# A nanobody against a VRR-NUC domain

The target is a VRR-NUC domain-containing protein from Bacteroidota.

Target sequence: MKSLEGKLQTECFKWFRYAYPKYKKLFYAIPNGGSRNKIEAKNLKLQGVVPGVSDTCLAVPRNGYHGLYIEFKYGKNDLSDDQEEFLDEVKKQGYATAVVWTFDEFEKVITEYLK

Starting nanobody, numbered sequentially along the chain: QVQLVESGGGSVQAGGSLRLSCAASGSTLSKYNMAWFRQAPGKGREGVAVIGKGPAYADAVKGRFTISQDNAKNTLYLQMNSLKPEDTAMYYCAAIDEYRYNILTLNASLYDYWGQGTQVTVSS

Co-folded model of the target and the binder:
């Protein structure tokens, strides 16, 4: 069963692919774990999964930024410490970042970024 | 939740200067990207200047207006020099939480917090 954040993310990807087909392969999800057992969780960490990495990346540079990381939230959920730390680190590296709670917020962020 | 109150508007002849202030309460300005917008009668709200890591300006005001911020006084400023009749508008202070969107933008739709505005009238 998809979470409410997962449903929001799905809706946003459907819209993005329809609105910006030329960037379809450049806007992608970053799966951050989701373990079926302890062996799989350990292997994913050894394979480079990092806590707090944002849900998605748009690998299109704009206005001096190298790309855009977007974290999806739903309702009253907010950034974890790991998520906040990751966003701060990529800002230092010249990336744009956004945190969105709704489709309308996502649409505004993408439209502004890709002008 | 930040509250914003503008002041410093008024009437001035073309070529004159005004300094607008935006006093913030309820939160510190350092947590936000801050901007000035304006709306002339019969027109949409347009971006004037934004400040975050550094300032950015609309083309129409570059070289004439300066945005600045005094974190100790929790106040945003807009110094307006060489005023033209075309600068006549209601001027608004606006804020967006930096963690929600870290890019400097003059797109009003991305700003969450707004003041009530201060009128600037420039006569020829």

All structures and outcomes described here come from computer predictions, and none has been measured.

## CDR3 and the helix carrying Glu112

The first mutant changes the nanobody's Glu98 to Arg, Tyr101 to Phe and Leu110 to Ala, and predicted affinity falls. Originally, Tyr101 rests against the target's Val109 and Glu112, Leu110 covers its Lys108 and Glu112, and Glu98 just grazes its Lys91. Ala offers less surface and Arg may repel Lys91, but without a reliable model of the new complex, both explanations are guesses.

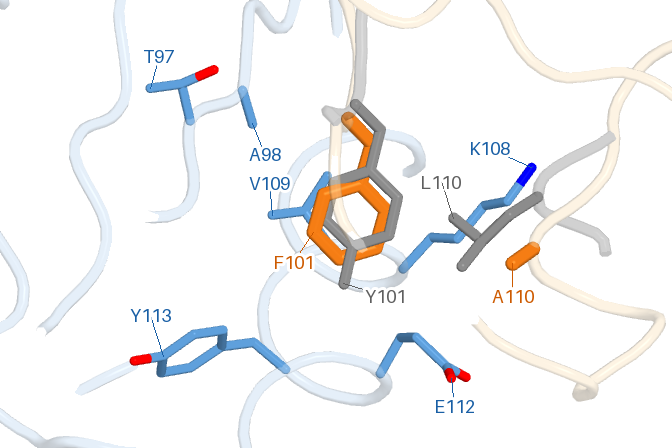
Tyr101 to Phe and Leu110 to Ala near target Lys108, Val109 and Glu112, with old side chains gray, new ones orange and target residues blue. The close-ups each come from a single predicted structure, whose polar contacts are dashed; the discussion ignores those that don't recur across predictions.

Combining Asn107 to His, Ser109 to Ala and Leu110 to Arg is expected to give a much weaker binder. In the starting design, Asn107 hydrogen-bonds to the target's Glu112, while Ser109 and Leu110 lean on its Lys108. The mutant's placement is uncertain, though Arg would plausibly put one positive charge beside another.

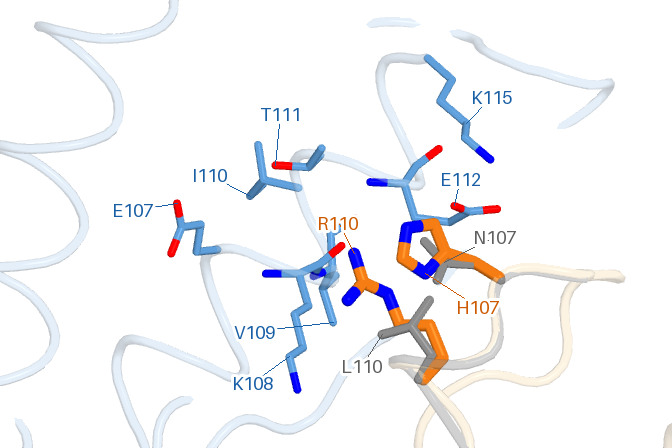
Leu110 to Arg and Asn107 to His, laid onto the earlier pose, near target Lys108 and Glu112.

## The strand from Ala96 to Val99 and its flanks

With Asn102 to Asp alone, computed binding goes down. The nanobody's Asn102 pairs its backbone with the target's Thr97, makes further hydrogen bonds to the backbone of Tyr95 and Thr97, and touches Lys91 and Ala96. No dependable pose emerges for Asp. It has nearly the same shape but lacks the amide hydrogens, so it probably suits backbone carbonyls poorly.

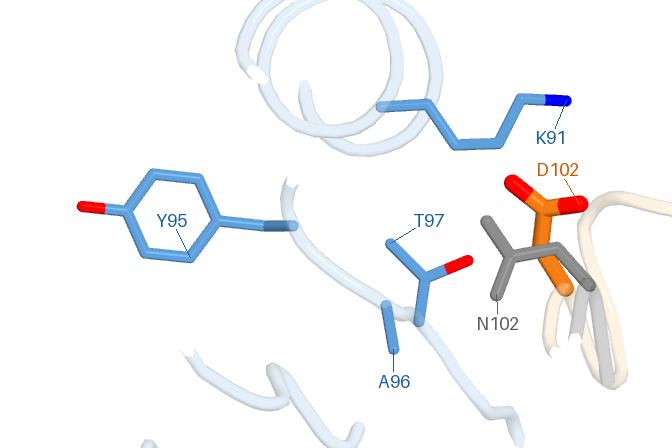
Asn102 to Asp beside target Lys91, Tyr95, Ala96 and Thr97.

Next come Tyr99 to His, Ile103 to Ala and Thr105 to His, and predicted affinity falls. On the target, these residues normally meet Glu84, a patch formed by Tyr65, Ala96 and Tyr113, and Glu112, respectively. Ala could leave that patch underfilled, and His could disturb Thr105's hydrogen bond to Glu112, but the new contacts are unresolved.

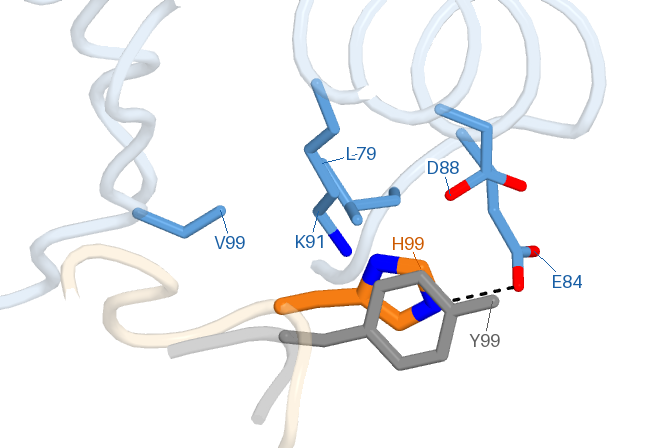
Tyr99 to His near target Leu79, Glu84 and Asp88.

For Tyr99 to Val, Leu104 to Trp and Asn107 to Lys together, computed binding drops sharply. The mutant replaces the ring lying against the target's Glu84 and the amide bonded to its Glu112. It also adds bulk where Leu104 only brushes the target's Tyr65. The resulting complex is too uncertain to single out a cause.

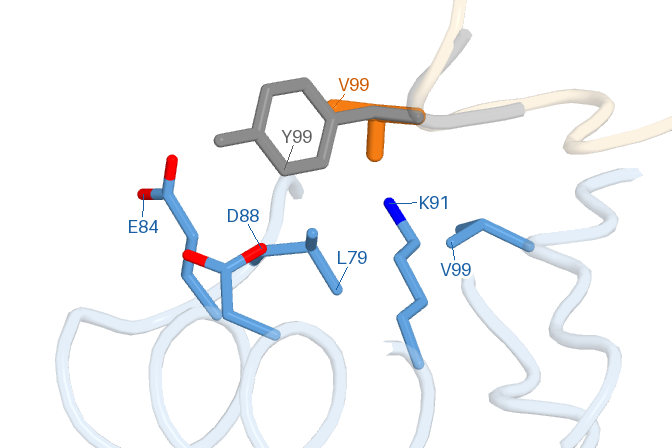
Tyr99 to Val, laid onto the earlier pose, near target Leu79, Glu84 and Asp88.

Changing only Arg100 to Val gives what is expected to be a weaker binder. Arg100 pairs backbones with the target's Val99, lies against its Trp101 and forms a salt bridge with its Glu105. Val cannot make that bridge, which may matter in this version of the loop, although the mutant has no trustworthy pose to confirm it.

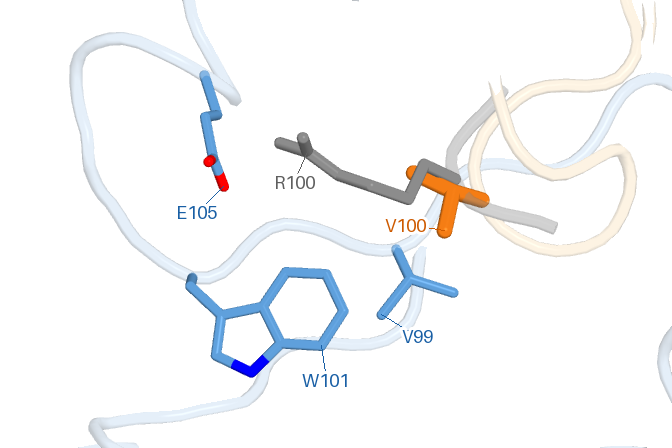
Arg100 to Val beside target Val99, Trp101 and Glu105.

Asn107 to Leu lowers predicted affinity. Leu is close to Asn in size but cannot supply its side-chain hydrogen bond to the target's Glu112. Even without a firm pose, this single mutation suggests that the carboxylate prefers a polar partner here.

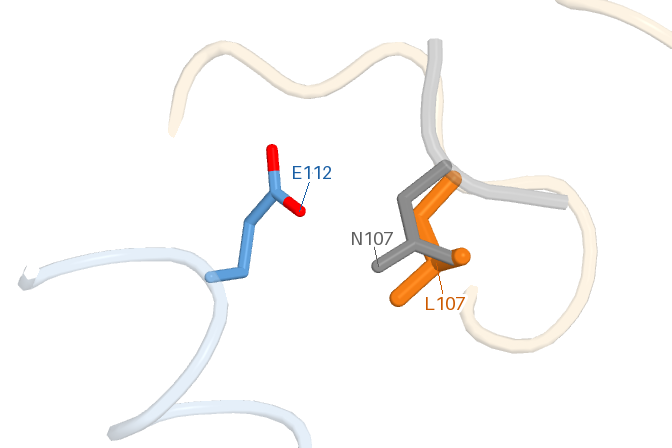
Asn107 to Leu beside target Glu112.

When Tyr101 to Gln, Asn102 to Leu and Ile103 to Val are made together, computed binding goes down steeply. These neighbors span the target's Val109, its strand at Thr97 and its Tyr113. The mutations put a polar group by the valine, remove the amide beside the strand and shorten a nonpolar contact. Any could contribute, and the model cannot place the loop reliably.

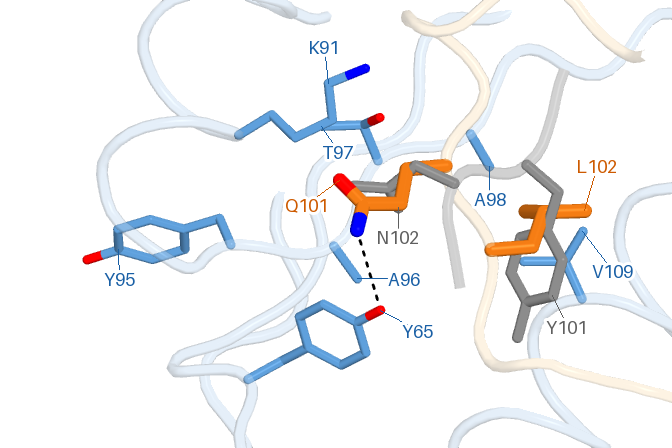
Asn102 to Leu and Tyr101 to Gln near target Tyr95, Thr97 and Val109.

The mutant carrying Glu98 to Gln, Ser109 to Leu and Leu110 to Ser is expected to bind far more weakly. Glu98 scarcely contacts the target, whereas the other two residues sit on its Lys108, with Leu110 also reaching Glu112. Swapping the small and large side chains may spoil that fit, though the new arrangement is unknown.

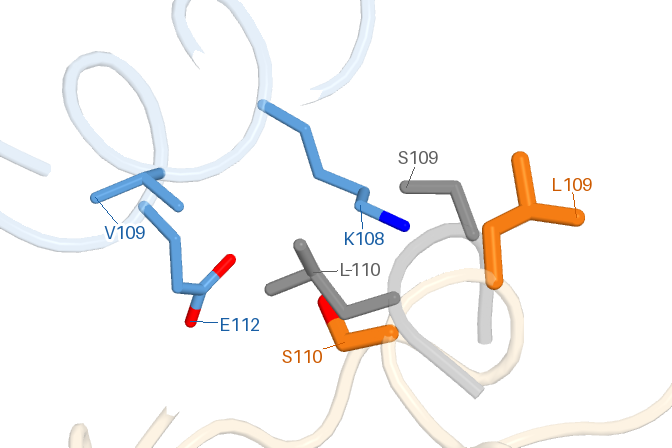
Leu110 to Ser and Ser109 to Leu near target Lys108, Val109 and Glu112.

Predicted affinity falls with Asn102 to Val. Val branches close to the backbone and has no polar group to offer the target's Tyr95 and Thr97. No clear binding geometry results, but together with the Asp mutant, this points to a preference for Asn's neutral amide.

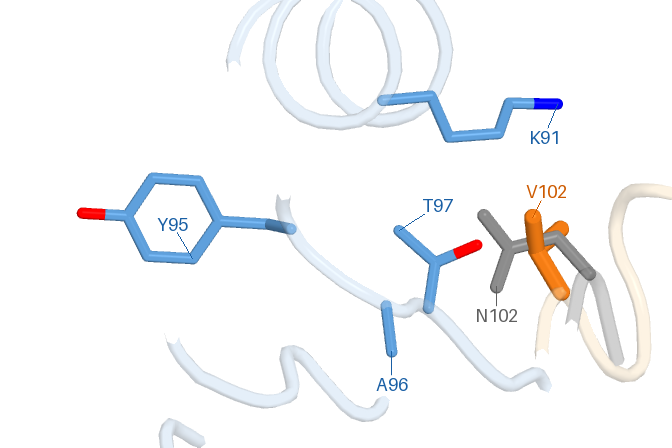
Asn102 to Val beside target Lys91, Tyr95, Ala96 and Thr97.

## Val109 and the surrounding surface

Tyr101 to Leu raises predicted affinity, and this mutant becomes the best design so far. Tyr touched the target's Val109 and Glu112, while Leu keeps only Val109, a natural partner for a compact hydrocarbon side chain.

Elsewhere, the nanobody's Leu104 gains a backbone hydrogen bond to the target's Tyr65, and Glu98 forms a salt bridge with Lys91 while approaching the like-charged Asp88. Asn102 loses its Ala96 contact and its side-chain bonds to Tyr95 and Thr97, but keeps its backbone pairing. The benefit may therefore lie in how the whole loop settles.

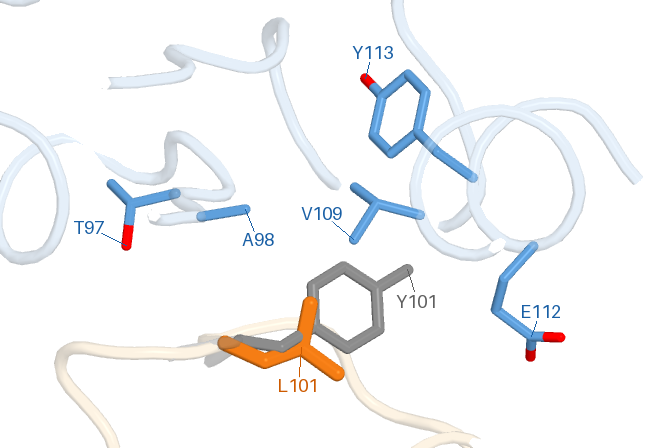
Tyr101 to Leu near target Ala98, Val109 and Glu112.

On this new background, Leu101 to Asn, Asn102 to Ile and Leu110 to Tyr send computed binding far down. A polar side chain replaces the one on the target's Val109, a branched one replaces Asn at Thr97, and a ring replaces Leu over Lys108 and Glu112. With no convincing pose, their effects cannot be separated.

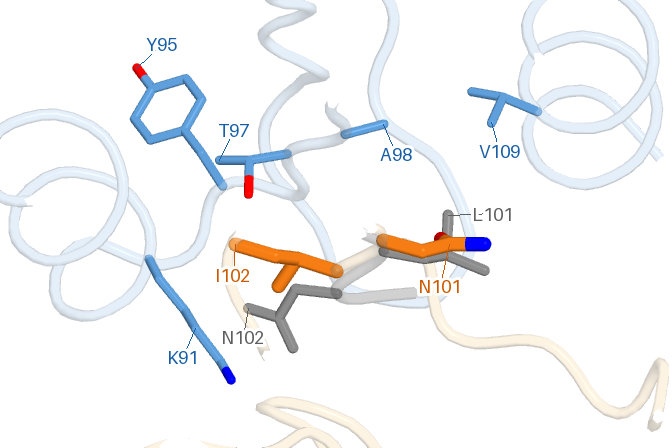
Asn102 to Ile and Leu101 to Asn near target Lys91, Thr97 and Val109.

Glu98 to Tyr, Ile103 to Val and Leu110 to Val together are expected to make a much weaker binder. Tyr cannot keep the salt bridge to the target's Lys91. The shorter valines may reach less well toward its Ala96 and Tyr113 at one site and its Lys108 and Glu112 at the other, though their actual positions remain in doubt.

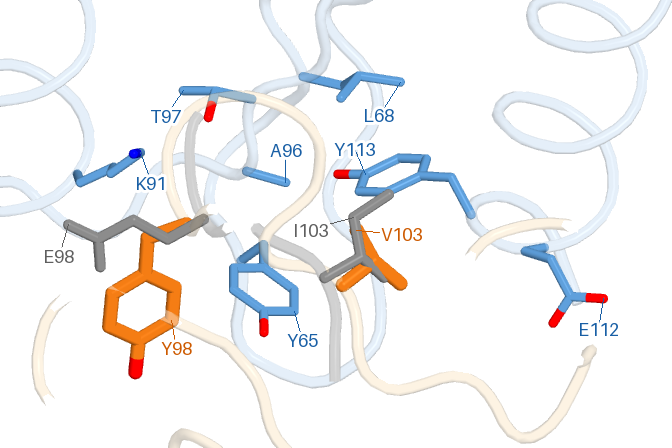
Ile103 to Val and Glu98 to Tyr near target Lys91, Ala96 and Tyr113.

## Around Glu84, Lys91 and Trp101

With Tyr99 to Lys, computed binding goes up, giving a new best design so far, which retains Leu101. In the preceding design, Tyr99 lay against the target's Leu79, Glu84 and Asp88 and hydrogen-bonded to Asp88. Lys trades this spread of contacts for packing and a salt bridge with Glu84, so a positive charge appears to suit this acidic spot.

Meanwhile, Leu101 picks up the target's Ala98, and Asn102 recovers its contacts with Tyr95 and Ala96. Glu98 loses both its bridge to Lys91 and its unfavorable closeness to Asp88.

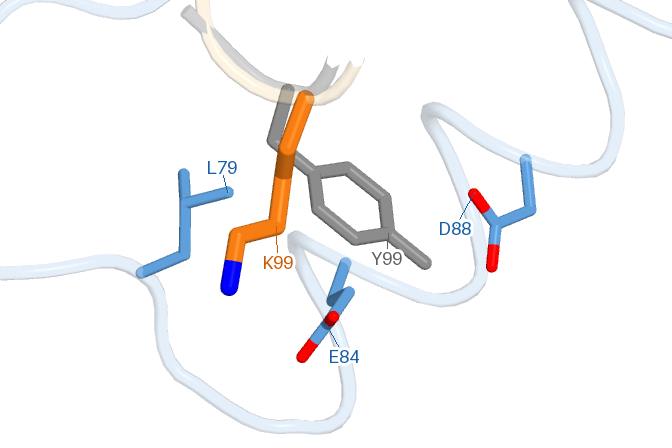
Tyr99 to Lys beside target Leu79, Glu84 and Asp88.

The next mutant adds Glu98 to Gln, Arg100 to Val and Ile103 to Leu. Predicted affinity rises, and all three are carried forward. Gln98 hydrogen-bonds to the target's Lys91, which Glu was hardly touching, without bringing a negative charge near Asp88. Val100 keeps the backbone pairing with the target's Val99 and the contact with Trp101. Leu103 leaves the target's Ala96, stays on Tyr113 and reaches Tyr65 and Glu112, while Asn102 gives up Ala96 and one bond to Thr97.

Val100 lowered predicted affinity in the starting design, but by this stage Arg100 no longer bridges to the target's Glu105, so replacing it may cost less. None of the three mutations can be credited individually.

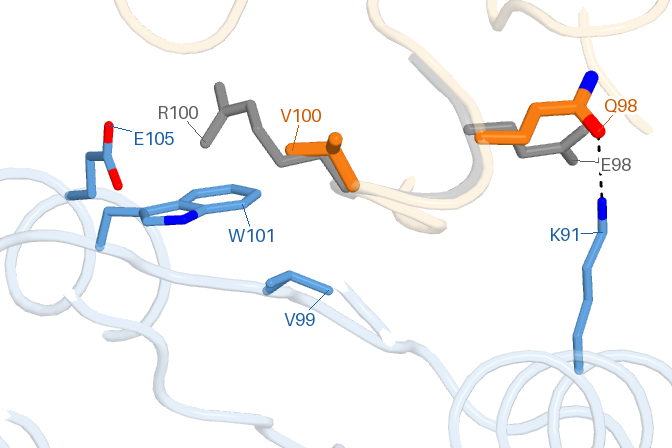
Arg100 to Val and Glu98 to Gln near target Lys91, Val99, Trp101 and Glu105.

Val100 to Tyr leaves computed binding about level, so Val stays. Tyr preserves the backbone pairing and Trp101 contact, adds packing on the target's Asp78, Leu79 and Val99, and hydrogen-bonds to Asp78. However, the nanobody's Lys99 loses its salt bridge to Glu84, and Leu110 loses contact with the target's Val109. These gains and losses may simply cancel.

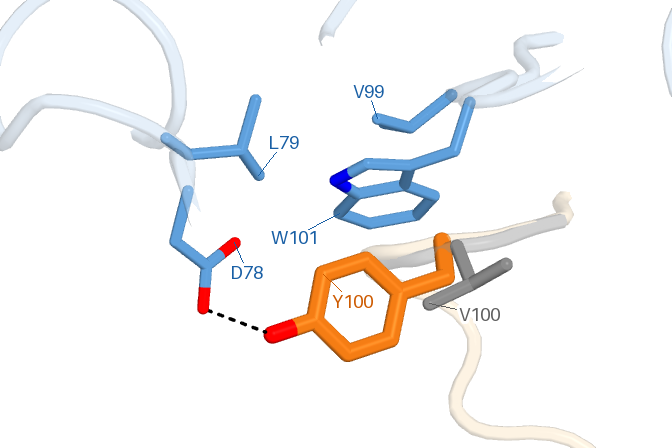
Val100 to Tyr beside target Asp78, Leu79, Val99 and Trp101.

## Beside Tyr65 and Thr97

Leu103 to His causes a large fall in predicted affinity. Leu nestles against the target's Tyr65, Glu112 and Tyr113. The His mutant cannot be positioned with confidence, but a flat, polar ring probably fits against these tyrosines less well than an aliphatic side chain.

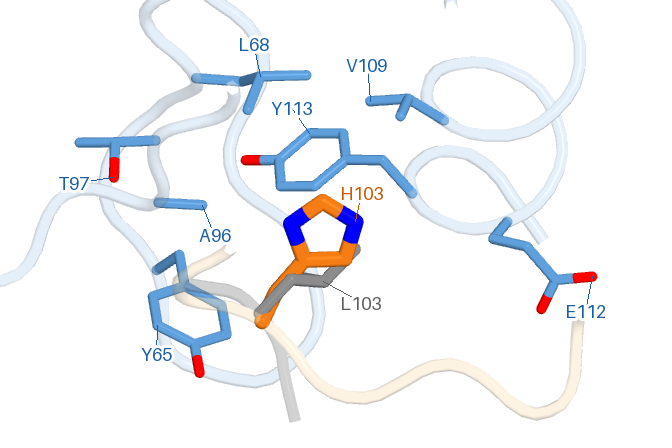
Leu103 to His near target Tyr65, Glu112 and Tyr113.

Asn102 to Pro is expected to produce a far weaker binder. Asn here touches the target's Lys91, hydrogen-bonds to the backbone of Tyr95 and pairs backbones with Thr97. Pro lacks both the side-chain amide and a backbone NH, and it constrains the loop. No credible pose is found, consistent with disrupted pairing along the strand.

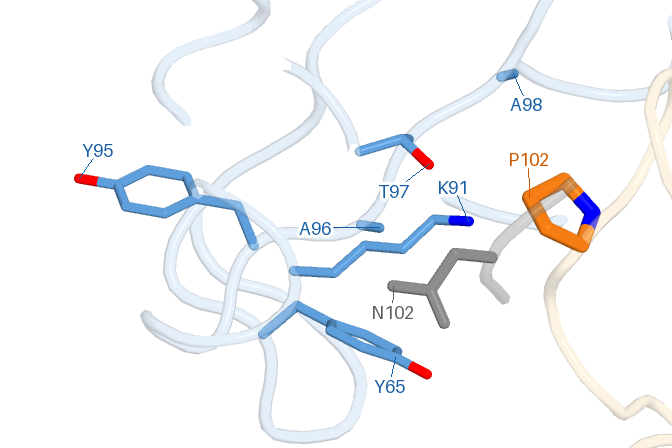
Asn102 to Pro near target Lys91, Tyr95 and Thr97.

## The whole interface

The best design overall carries Glu98 to Gln, Tyr99 to Lys, Arg100 to Val, Tyr101 to Leu and Ile103 to Leu. It is expected to be a much stronger binder than the starting nanobody, and its interface is modelled with confidence.

Final sequence: QVQLVESGGGSVQAGGSLRLSCAASGSTLSKYNMAWFRQAPGKGREGVAVIGKGPAYADAVKGRFTISQDNAKNTLYLQMNSLKPEDTAMYYCAAIDQKVLNLLTLNASLYDYWGQGTQVTVSS

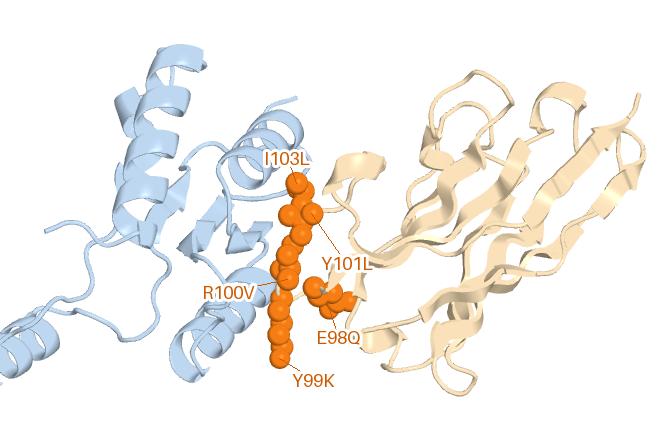
The final complex, with the target pale blue, the nanobody pale orange and side chains that differ from the start shown as orange spheres.

The predictions favor a CDR3 whose positions 100 and 102 pair backbones with the target's Val99 and Thr97. Asn is preferred at 102, while Val and Tyr serve about equally at 100. Aliphatic side chains fill the neighboring surface, with Leu101 on the target's Ala98 and Val109, Leu103 against its Tyr65 and Tyr113, and Leu110 over its Lys108, Val109 and Glu112.

Around this core, the favored design gives the target's charged residues polar partners: Lys99 for Glu84, Gln98 for Lys91, and Thr105 and Asn107 for Glu112. Support for Gln98, Thr105 and Leu110 is less direct, because those positions change only in combination with others.

The predictions argue against Asp, Val or Pro at nanobody position 102, His at 103 and Leu at 107. They also caution against shortening the side chains at 103 and 110, although only combined mutants test this.